Target, methionine--tRNA ligase (possibly a single domain of it): MMDNITFEDFQKMDLRVAEIISCEDVEGADKLYKLTIDVGEVRTIVAGIKQFYKKEALVGKKIVVVANLEPRKIRGIMSHGMLLAASNDSHTSVVLLTLDKDIASGSRIS

Starting binder, a nanobody (VHH): DVQLQASGGGSVQAGGSLRLSCVASQNISRFEAVGWYRQVPGSQRERVALIFKEITRYAGSVEGRFTISRDNAKNSIYLQMNNLKPEDSAVYYCRAGEIGGYWGQGTQVTVSS

Predicted starting complex, target first:
């Protein structure tokens, strides 16, 4: 169990609903997808979910994204955010967080 | 630095049509993503229509009624809005680019029943 955080610390995360617009392979990386998402604006993120999801299952899906994560360059691609997923300890099952009901892309999650 | 100017808004009765235009000050062909977003006061902007490369996406509430297009030669982005409903009333903003992209100032669309 990790230490407690304050409500103020939690509020530092900009959690948003995003829609996956397109999904592309990343050259030379067998575990990564390049995702184009709409999070109230269009941006690119890189995600290590290729072994768990086919592209067709991803396009159009609404997901949960940390929109204010510090950008990182991954395999030559600048990634602006991070999707949230649940996984088991062995990392043999990875399941995306999604929305139970429809809501606009870019909506805040709190 | 790209400037986007949206126009074509106005007042129309339900069932009517409007065509929004967005003219860029520079060549928009360099942008893989272009789109139209709308906002009512007190809400976040929501995507209405998007072109990304060869892919188009629409909000479910407008699919079948709205059509986005772009004309790179005219540096323009368009939104044809048919069968308008009062729920479509909003300020419509065009956008070009991904993160670090550009927004137009917006054009008001008001649909009365």
């Amino acid at each position: 169990m990790m230490d407690n955080i304050t409500f103020e610390d939690f509020q530092k995360m900009d959690l948003r609903v995003a829609e996956i617009i397109s999904c592309e392979d990343v050259e030379g990386a067998d575990k990564l997808y390049k995702l184009t998402i709409d999070v109230g604006e269009v941006r690119t993120i890189v995600a290590g979910i290729k072994q768990f999801y086919k592209k067709e299952a991803l396009v159009g899906k609404k997901i949960v994204v940390v929109a204010n994560l510090e950008p990182r360059k991954i395999r030559g691609i600048m990634s602006h955010g991070m999707l949230l997923a649940a996984s088991n300890d062995s990392h043999t099952s990875v399941v995306l967080l999604t929305l139970d009901k429809d809501i606009a892309s870019g909506s805040r999650i709190s | 630095d790209v400037q986007l100017q949206a126009s074509g808004g106005g007042s129309v009765q339900a069932g009517g049509s409007l065509r929004l235009s967005c003219v860029a000050s520079q060549n928009i062909s360099r942008f893989e993503a272009v789109g139209w977003y709308r906002q009512v006061p007190g809400s976040q902007r929501e995507r209405v229509a998007l072109i990304f490369k060869e892919i188009t996406r629409y909000a479910g509430s407008v699919e079948g009624r709205f059509t986005i297009s772009r004309d790179n030669a005219k540096n323009s982005i368009y939104l044809q809005m048919n069968n308008l409903k009062p729920e479509d009333s909003a300020v419509y903003y065009c956008r070009a680019g991904e993160i670090g992209g550009y927004w137009g100032q917006g054009t008001q669309v008001t649909v009365s029943s």

The site on the target comprised strand residues E19, I21, S22, E24, T36, D38, V42, R43 and T44, and loop residues G40, E41, H80 and S105. Numbering is sequential along each chain and follows no antibody scheme. All structures and binding outcomes here came from a prediction model and were not measured. Each round mutated the parent sequence, meaning the best design up to that point.

## Round 1: K53R

K53R made no real difference to predicted binding, and was not kept. In CDR2, arginine preserved the lysine's salt bridge with target E24 and added a hydrogen bond to target S22. The pose shifted, however, and losses such as the bridge from binder R47 to target E19 may have offset the gain.

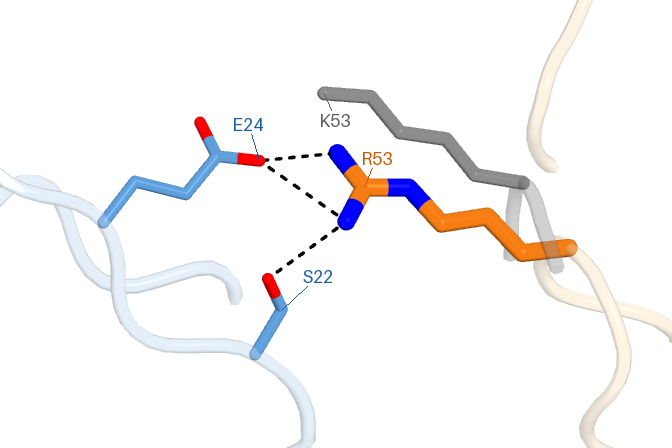
K53R beside target S22 and E24, with the old side chain gray, the new one orange and target residues blue. These views use one predicted model apiece and draw its polar contacts as dashes; the text counts only contacts that most of the models share.

## Round 2: G97N

As a variant of the parent sequence, G97N was a weaker predicted binder. This CDR3 glycine only grazed target V42, and asparagine left the complex without a reliable pose. The loop may need glycine's small size or backbone freedom.

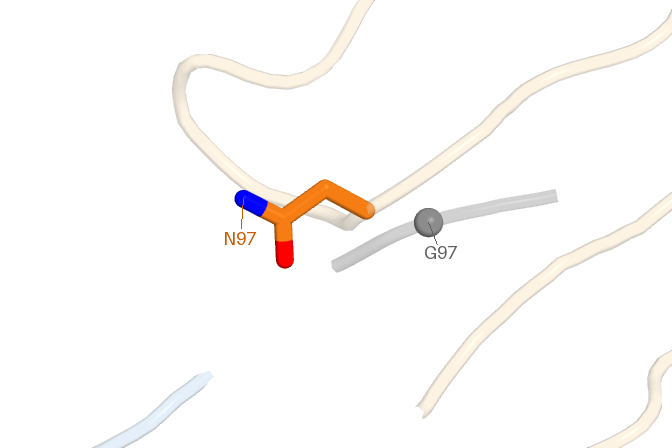
G97N, with no target residue near enough to draw.

## Round 3: S29R

In predicted binding, the S29R variant was essentially unchanged, and the parent sequence stayed. Neither serine nor arginine at this CDR1 position made a lasting contact with the target.

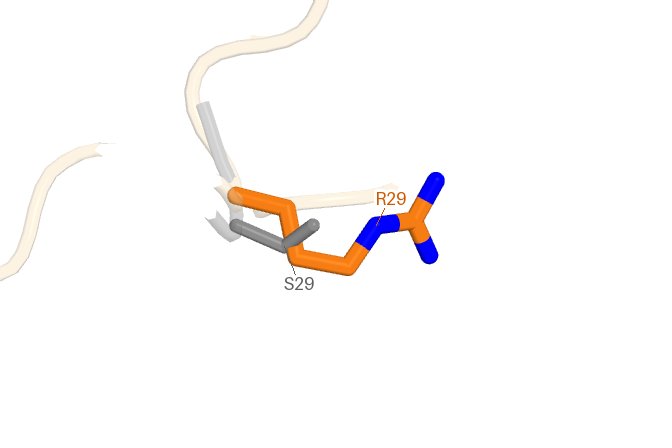
S29R, with no target residue within drawing range.

## Round 4: R57F

Following R57F, the complex showed impaired binding in the model. Both side chains at this CDR2 position lay against target I21, so the contacts alone did not explain the drop. Removing a positive charge near an acidic surface may have been the cost.

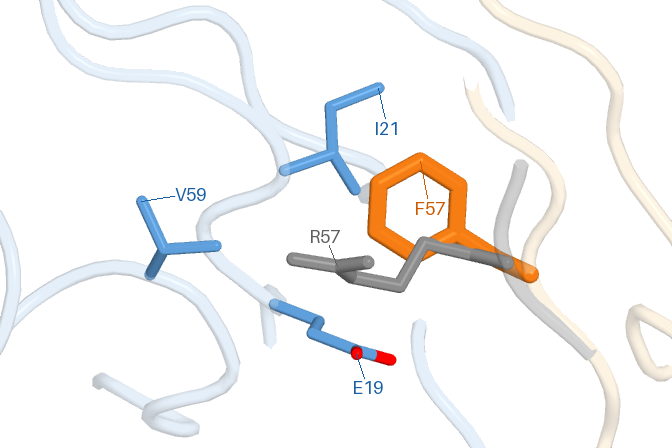
R57F with target E19, I21 and V59.

## Round 5: K53Y

K53Y was predicted to make the nanobody bind much worse. The lysine had paired with target E24, whereas the tyrosine variant had no dependable pose. A neutral, bulky ring was probably a poor substitute for a flexible cation beside that glutamate.

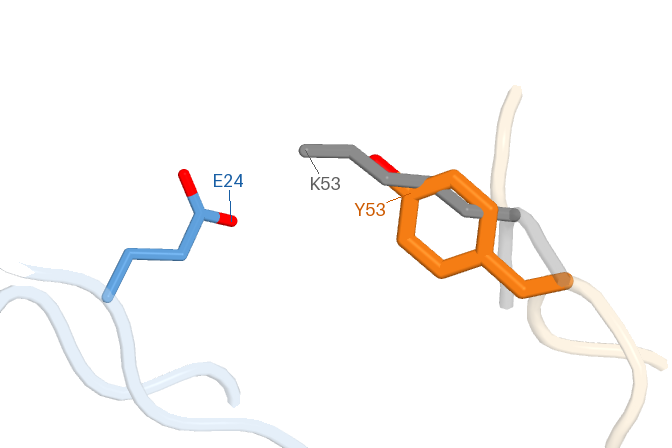
K53Y next to target E24.

## Round 6: E98N

E98N was computed to be a weaker binder than the parent sequence. Asparagine in this CDR3 position still rested on target V42 but lost the glutamate's hydrogen bond to target T44, perhaps because it was too short to reach.

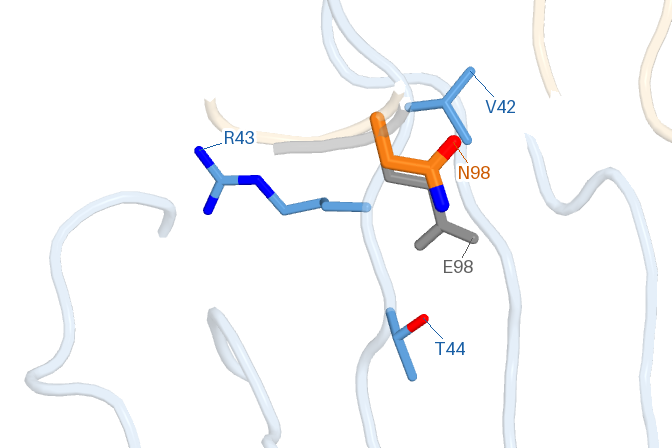
E98N with target V42, R43 and T44.

## Round 7: L50Y

Modelled binding was impaired in the L50Y variant. The CDR2 leucine had covered target I21 and V42. Tyrosine kept V42 but traded I21 for packing and a hydrogen bond with target D38. The pose moved, and binder R47 lost its bridge to target E19 and its packing on D38, suggesting that the ring intruded on a neighbour's territory.

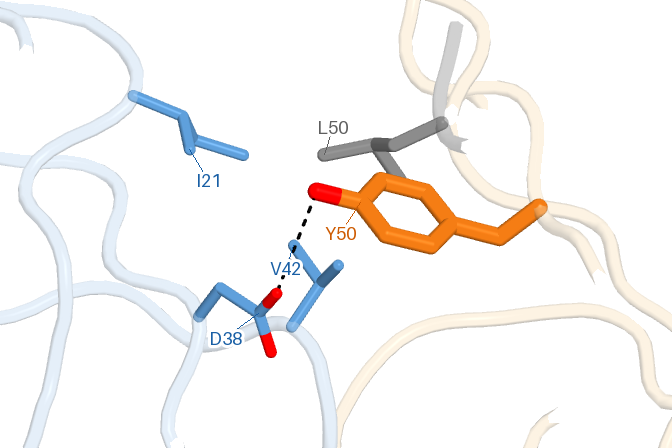
L50Y among target I21, D38 and V42.

## Round 8: I99D

Following I99D, the complex showed improved predicted binding, and this variant became the parent sequence. Like isoleucine, the CDR3 aspartate made a backbone-to-backbone hydrogen bond with target V42 and packed against target R43 and H80. It also hydrogen-bonded to the backbone and side chain of target T44, so a short carboxylate apparently suited this polar strand edge.

The pose shifted too. Binder Y37 gained a hydrogen bond to the backbone of target G40, binder F52 reached target V42, and binder R95 packed on target E41. Binder R47 lost its bridge to target E19 and its packing on target D38, and binder L50 left target I21.

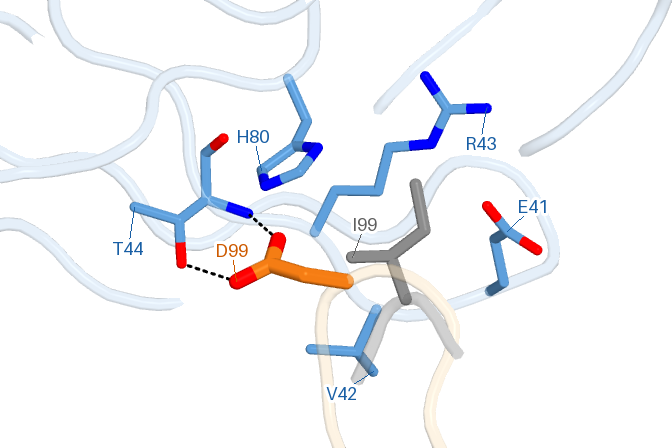
I99D with target E41, V42, R43, T44 and H80.

## Round 9: A33G

A33G made the nanobody bind worse in the prediction. Removing this CDR1 methyl group ended its contact with target V42. In the altered pose, binder F52 also left V42, so the alanine may have helped seat the surrounding interface.

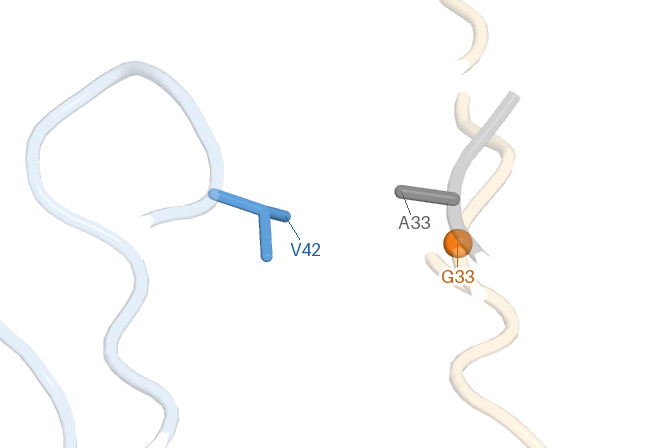
A33G beside target V42.

## Round 10: R57K

R57K was a stronger predicted binder than the parent sequence and was carried forward alongside I99D. By this stage, binder R57 formed salt bridges with target E19 and D38, and lysine retained them. The contacts did not account for the gain, though the more compact charged group may have fitted the acidic pair better.

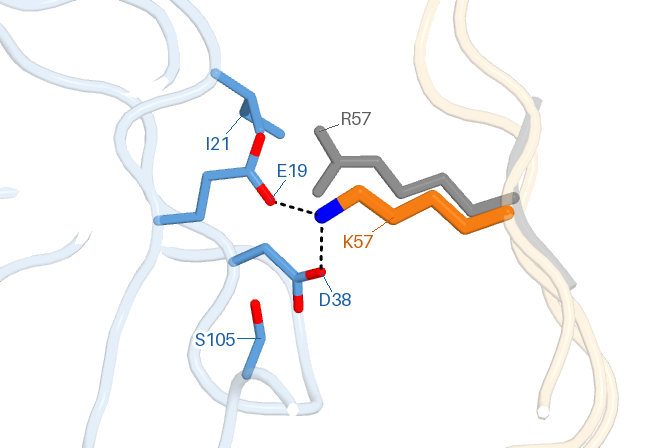
R57K with target E19, I21, D38 and S105.

## Round 11: F52L

Predicted binding was severely impaired in the F52L variant. The CDR2 phenylalanine had spanned target I21, S22, T36 and V42, while leucine reached only I21 and T36. The pose shifted and binder K57 lost its bridge to target D38. The broad, flat ring seemed to hold this patch in a way a branched chain could not.

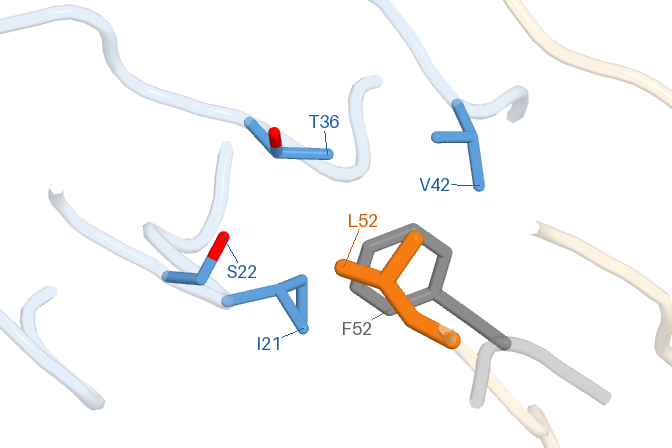
F52L against target I21, S22, T36 and V42.

## Round 12: R95D

Following R95D, the modelled complex showed far poorer binding. The CDR3 arginine had packed against target E41 and formed a salt bridge with it, and aspartate made no stable contact. Reversing the charge probably turned attraction into repulsion, which a new bridge from binder K53 to target E24 did not make up for.

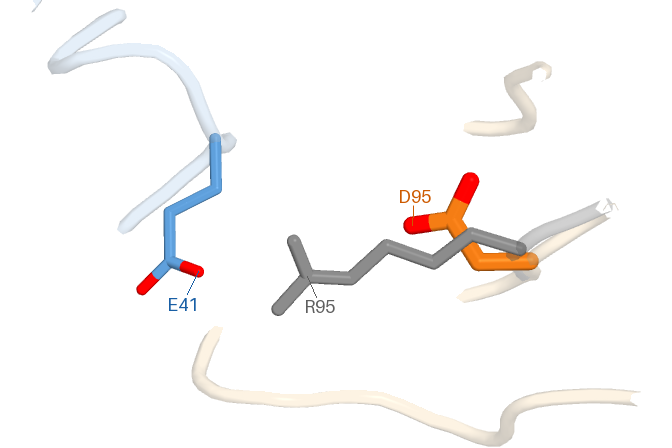
R95D near target E41.

## Round 13: K53R

K53R, now on the I99D/R57K background, made the nanobody bind better in the model and joined the parent sequence. The lysine here only brushed target S22 and E24, whereas arginine hydrogen-bonded to S22 and formed a salt bridge with E24. In round 1, lysine already had that bridge and the swap cost contacts elsewhere, which may explain why the same mutation was neutral then.

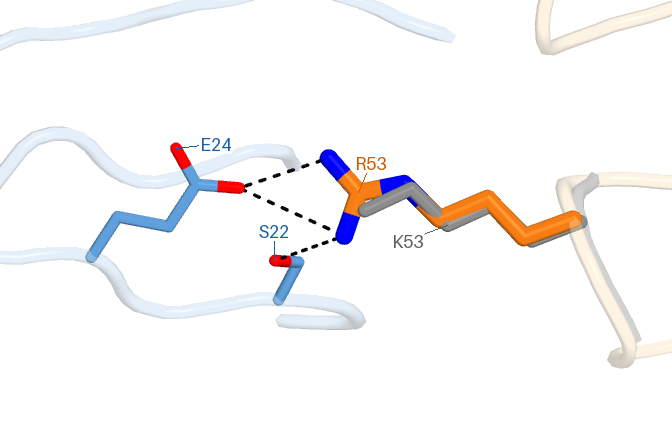
K53R on the I99D/R57K background, with target S22 and E24.

## Round 14: A33P

A33P was predicted to be a far weaker binder than the parent sequence. The alanine had sat against target V42, and no trustworthy pose emerged with proline. Its ring restricts the backbone and removes an amide hydrogen, which may have distorted CDR1.

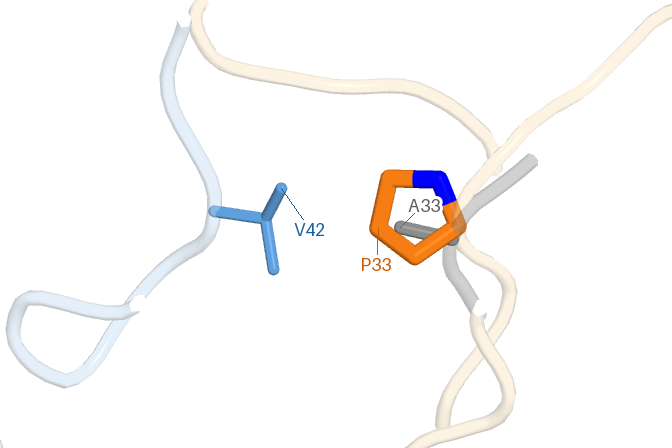
A33P next to target V42.

## Round 15: A33L

Computed binding fell sharply in the A33L variant. Leucine is chemically a reasonable partner for target V42, yet the model could not place this binder with confidence. The space filled by alanine was probably too small for it.

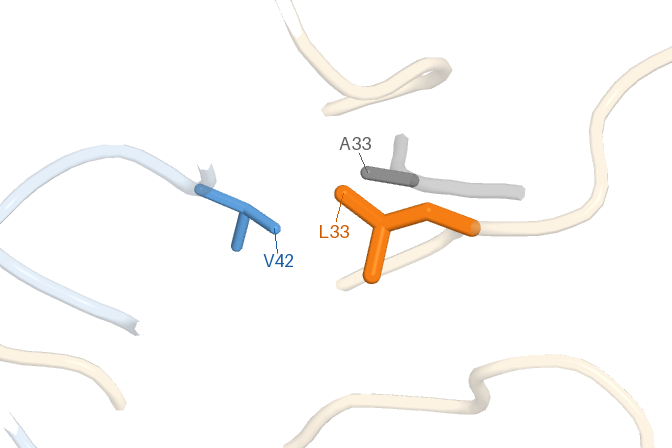
A33L with target V42.

## Round 16: A33I

Following A33I, the complex showed greatly impaired predicted binding. Isoleucine likewise replaced the alanine's contact with target V42 with an uncertain pose. Together with the glycine, proline and leucine results, this suggested room for a methyl group and little more.

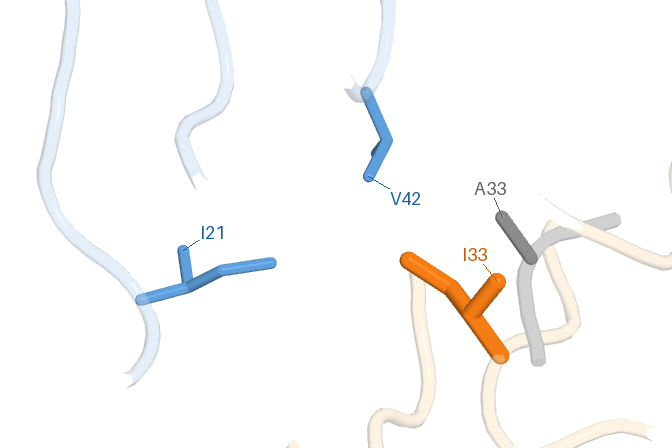
A33I with target I21 and V42.

## Round 17: F52A

F52A was predicted to make the nanobody bind worse. Of the ring's contacts, alanine kept only target I21, and binder R53 lost its hydrogen bond to target S22. Binder E32 gained packing and a hydrogen bond with target T36, though it also approached the like charge of target E24. That partial replacement might explain why alanine cost less than leucine.

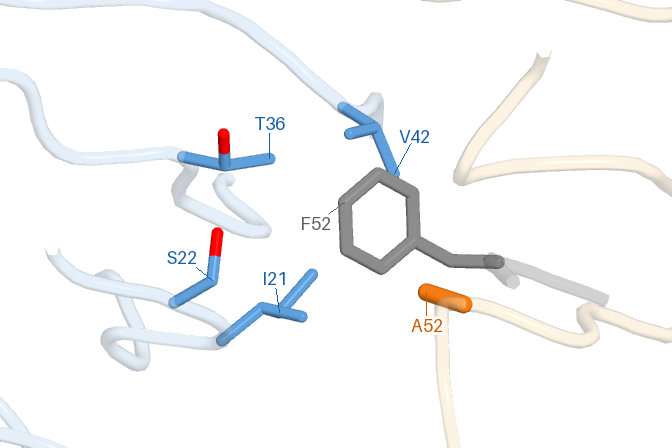
F52A with target I21, S22, T36 and V42.

## Round 18: R53Y

R53Y was a much weaker binder than the parent sequence in the prediction. Tyrosine lost the arginine's bonds to target S22 and E24 and made no lasting contact of its own, while binder F52 also came off S22. As in round 5, the position appeared to need a positive charge.

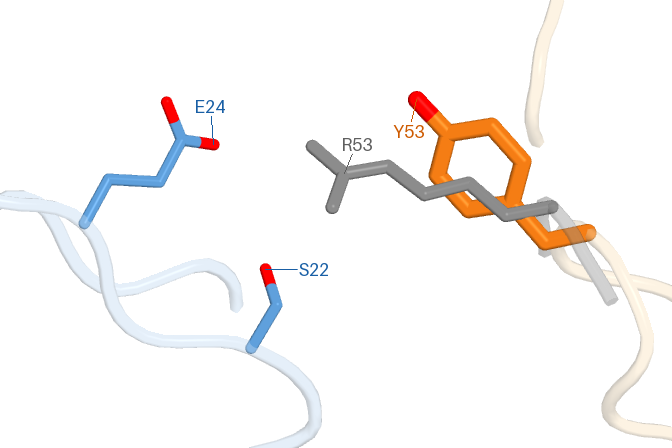
R53Y beside target S22 and E24.

## Round 19: K57N

Modelled binding was heavily impaired in the K57N variant. Short, neutral asparagine gave up the salt bridges with target E19 and D38 and only skimmed target I21. As the pose shifted, binder F52 left target V42 and binder R53 lost target S22. Like R57F, this pointed to a need for a cation here.

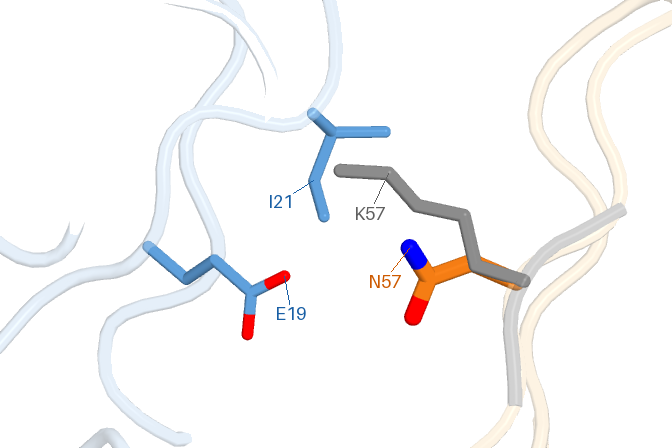
K57N with target E19 and I21, the old binder overlaid on the new pose.

## Final design

The best design was K53R/R57K/I99D. It was predicted to bind far better than the starting nanobody, with a confidently modelled interface.

Final sequence: DVQLQASGGGSVQAGGSLRLSCVASQNISRFEAVGWYRQVPGSQRERVALIFREITKYAGSVEGRFTISRDNAKNSIYLQMNNLKPEDSAVYYCRAGEDGGYWGQGTQVTVSS

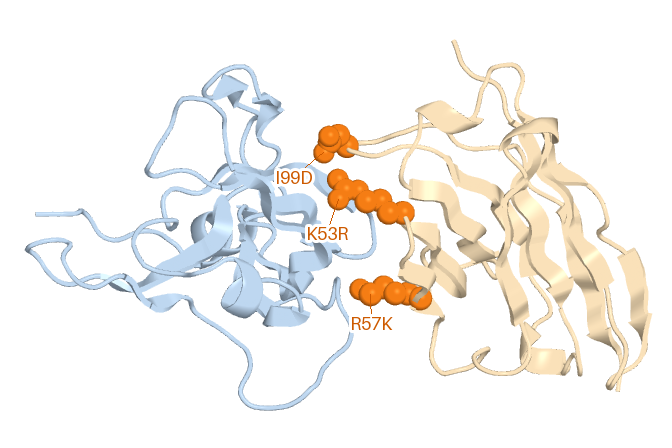
The whole final complex, with the target pale blue, the binder pale orange and the mutated side chains as orange spheres.

## What the target wants

The predictions favored a closely fitted hydrophobic core on target I21 and V42. Binder position 52 did best with phenylalanine, 50 with leucine and 33 with alanine. Smaller residues at 52, tyrosine at 50 and every replacement tried at 33 were disfavored.

Around that core, they favored long, positive binder side chains facing the target's acids: R53 for E24 and nearby S22, K57 for E19 and D38, and R95 for E41. Framework R47 also paired with target D38. Neutral residues at 53 or 57 and charge reversal at 95 were the changes to avoid, and the choice between lysine and arginine depended on position and background.

In CDR3, the predictions favored aspartate at 99, which paired with the backbone of target V42 and hydrogen-bonded to target T44. Binder G97 and E98 were each preferred over asparagine, while added charge away from the interface, at binder position 29, brought no predicted benefit.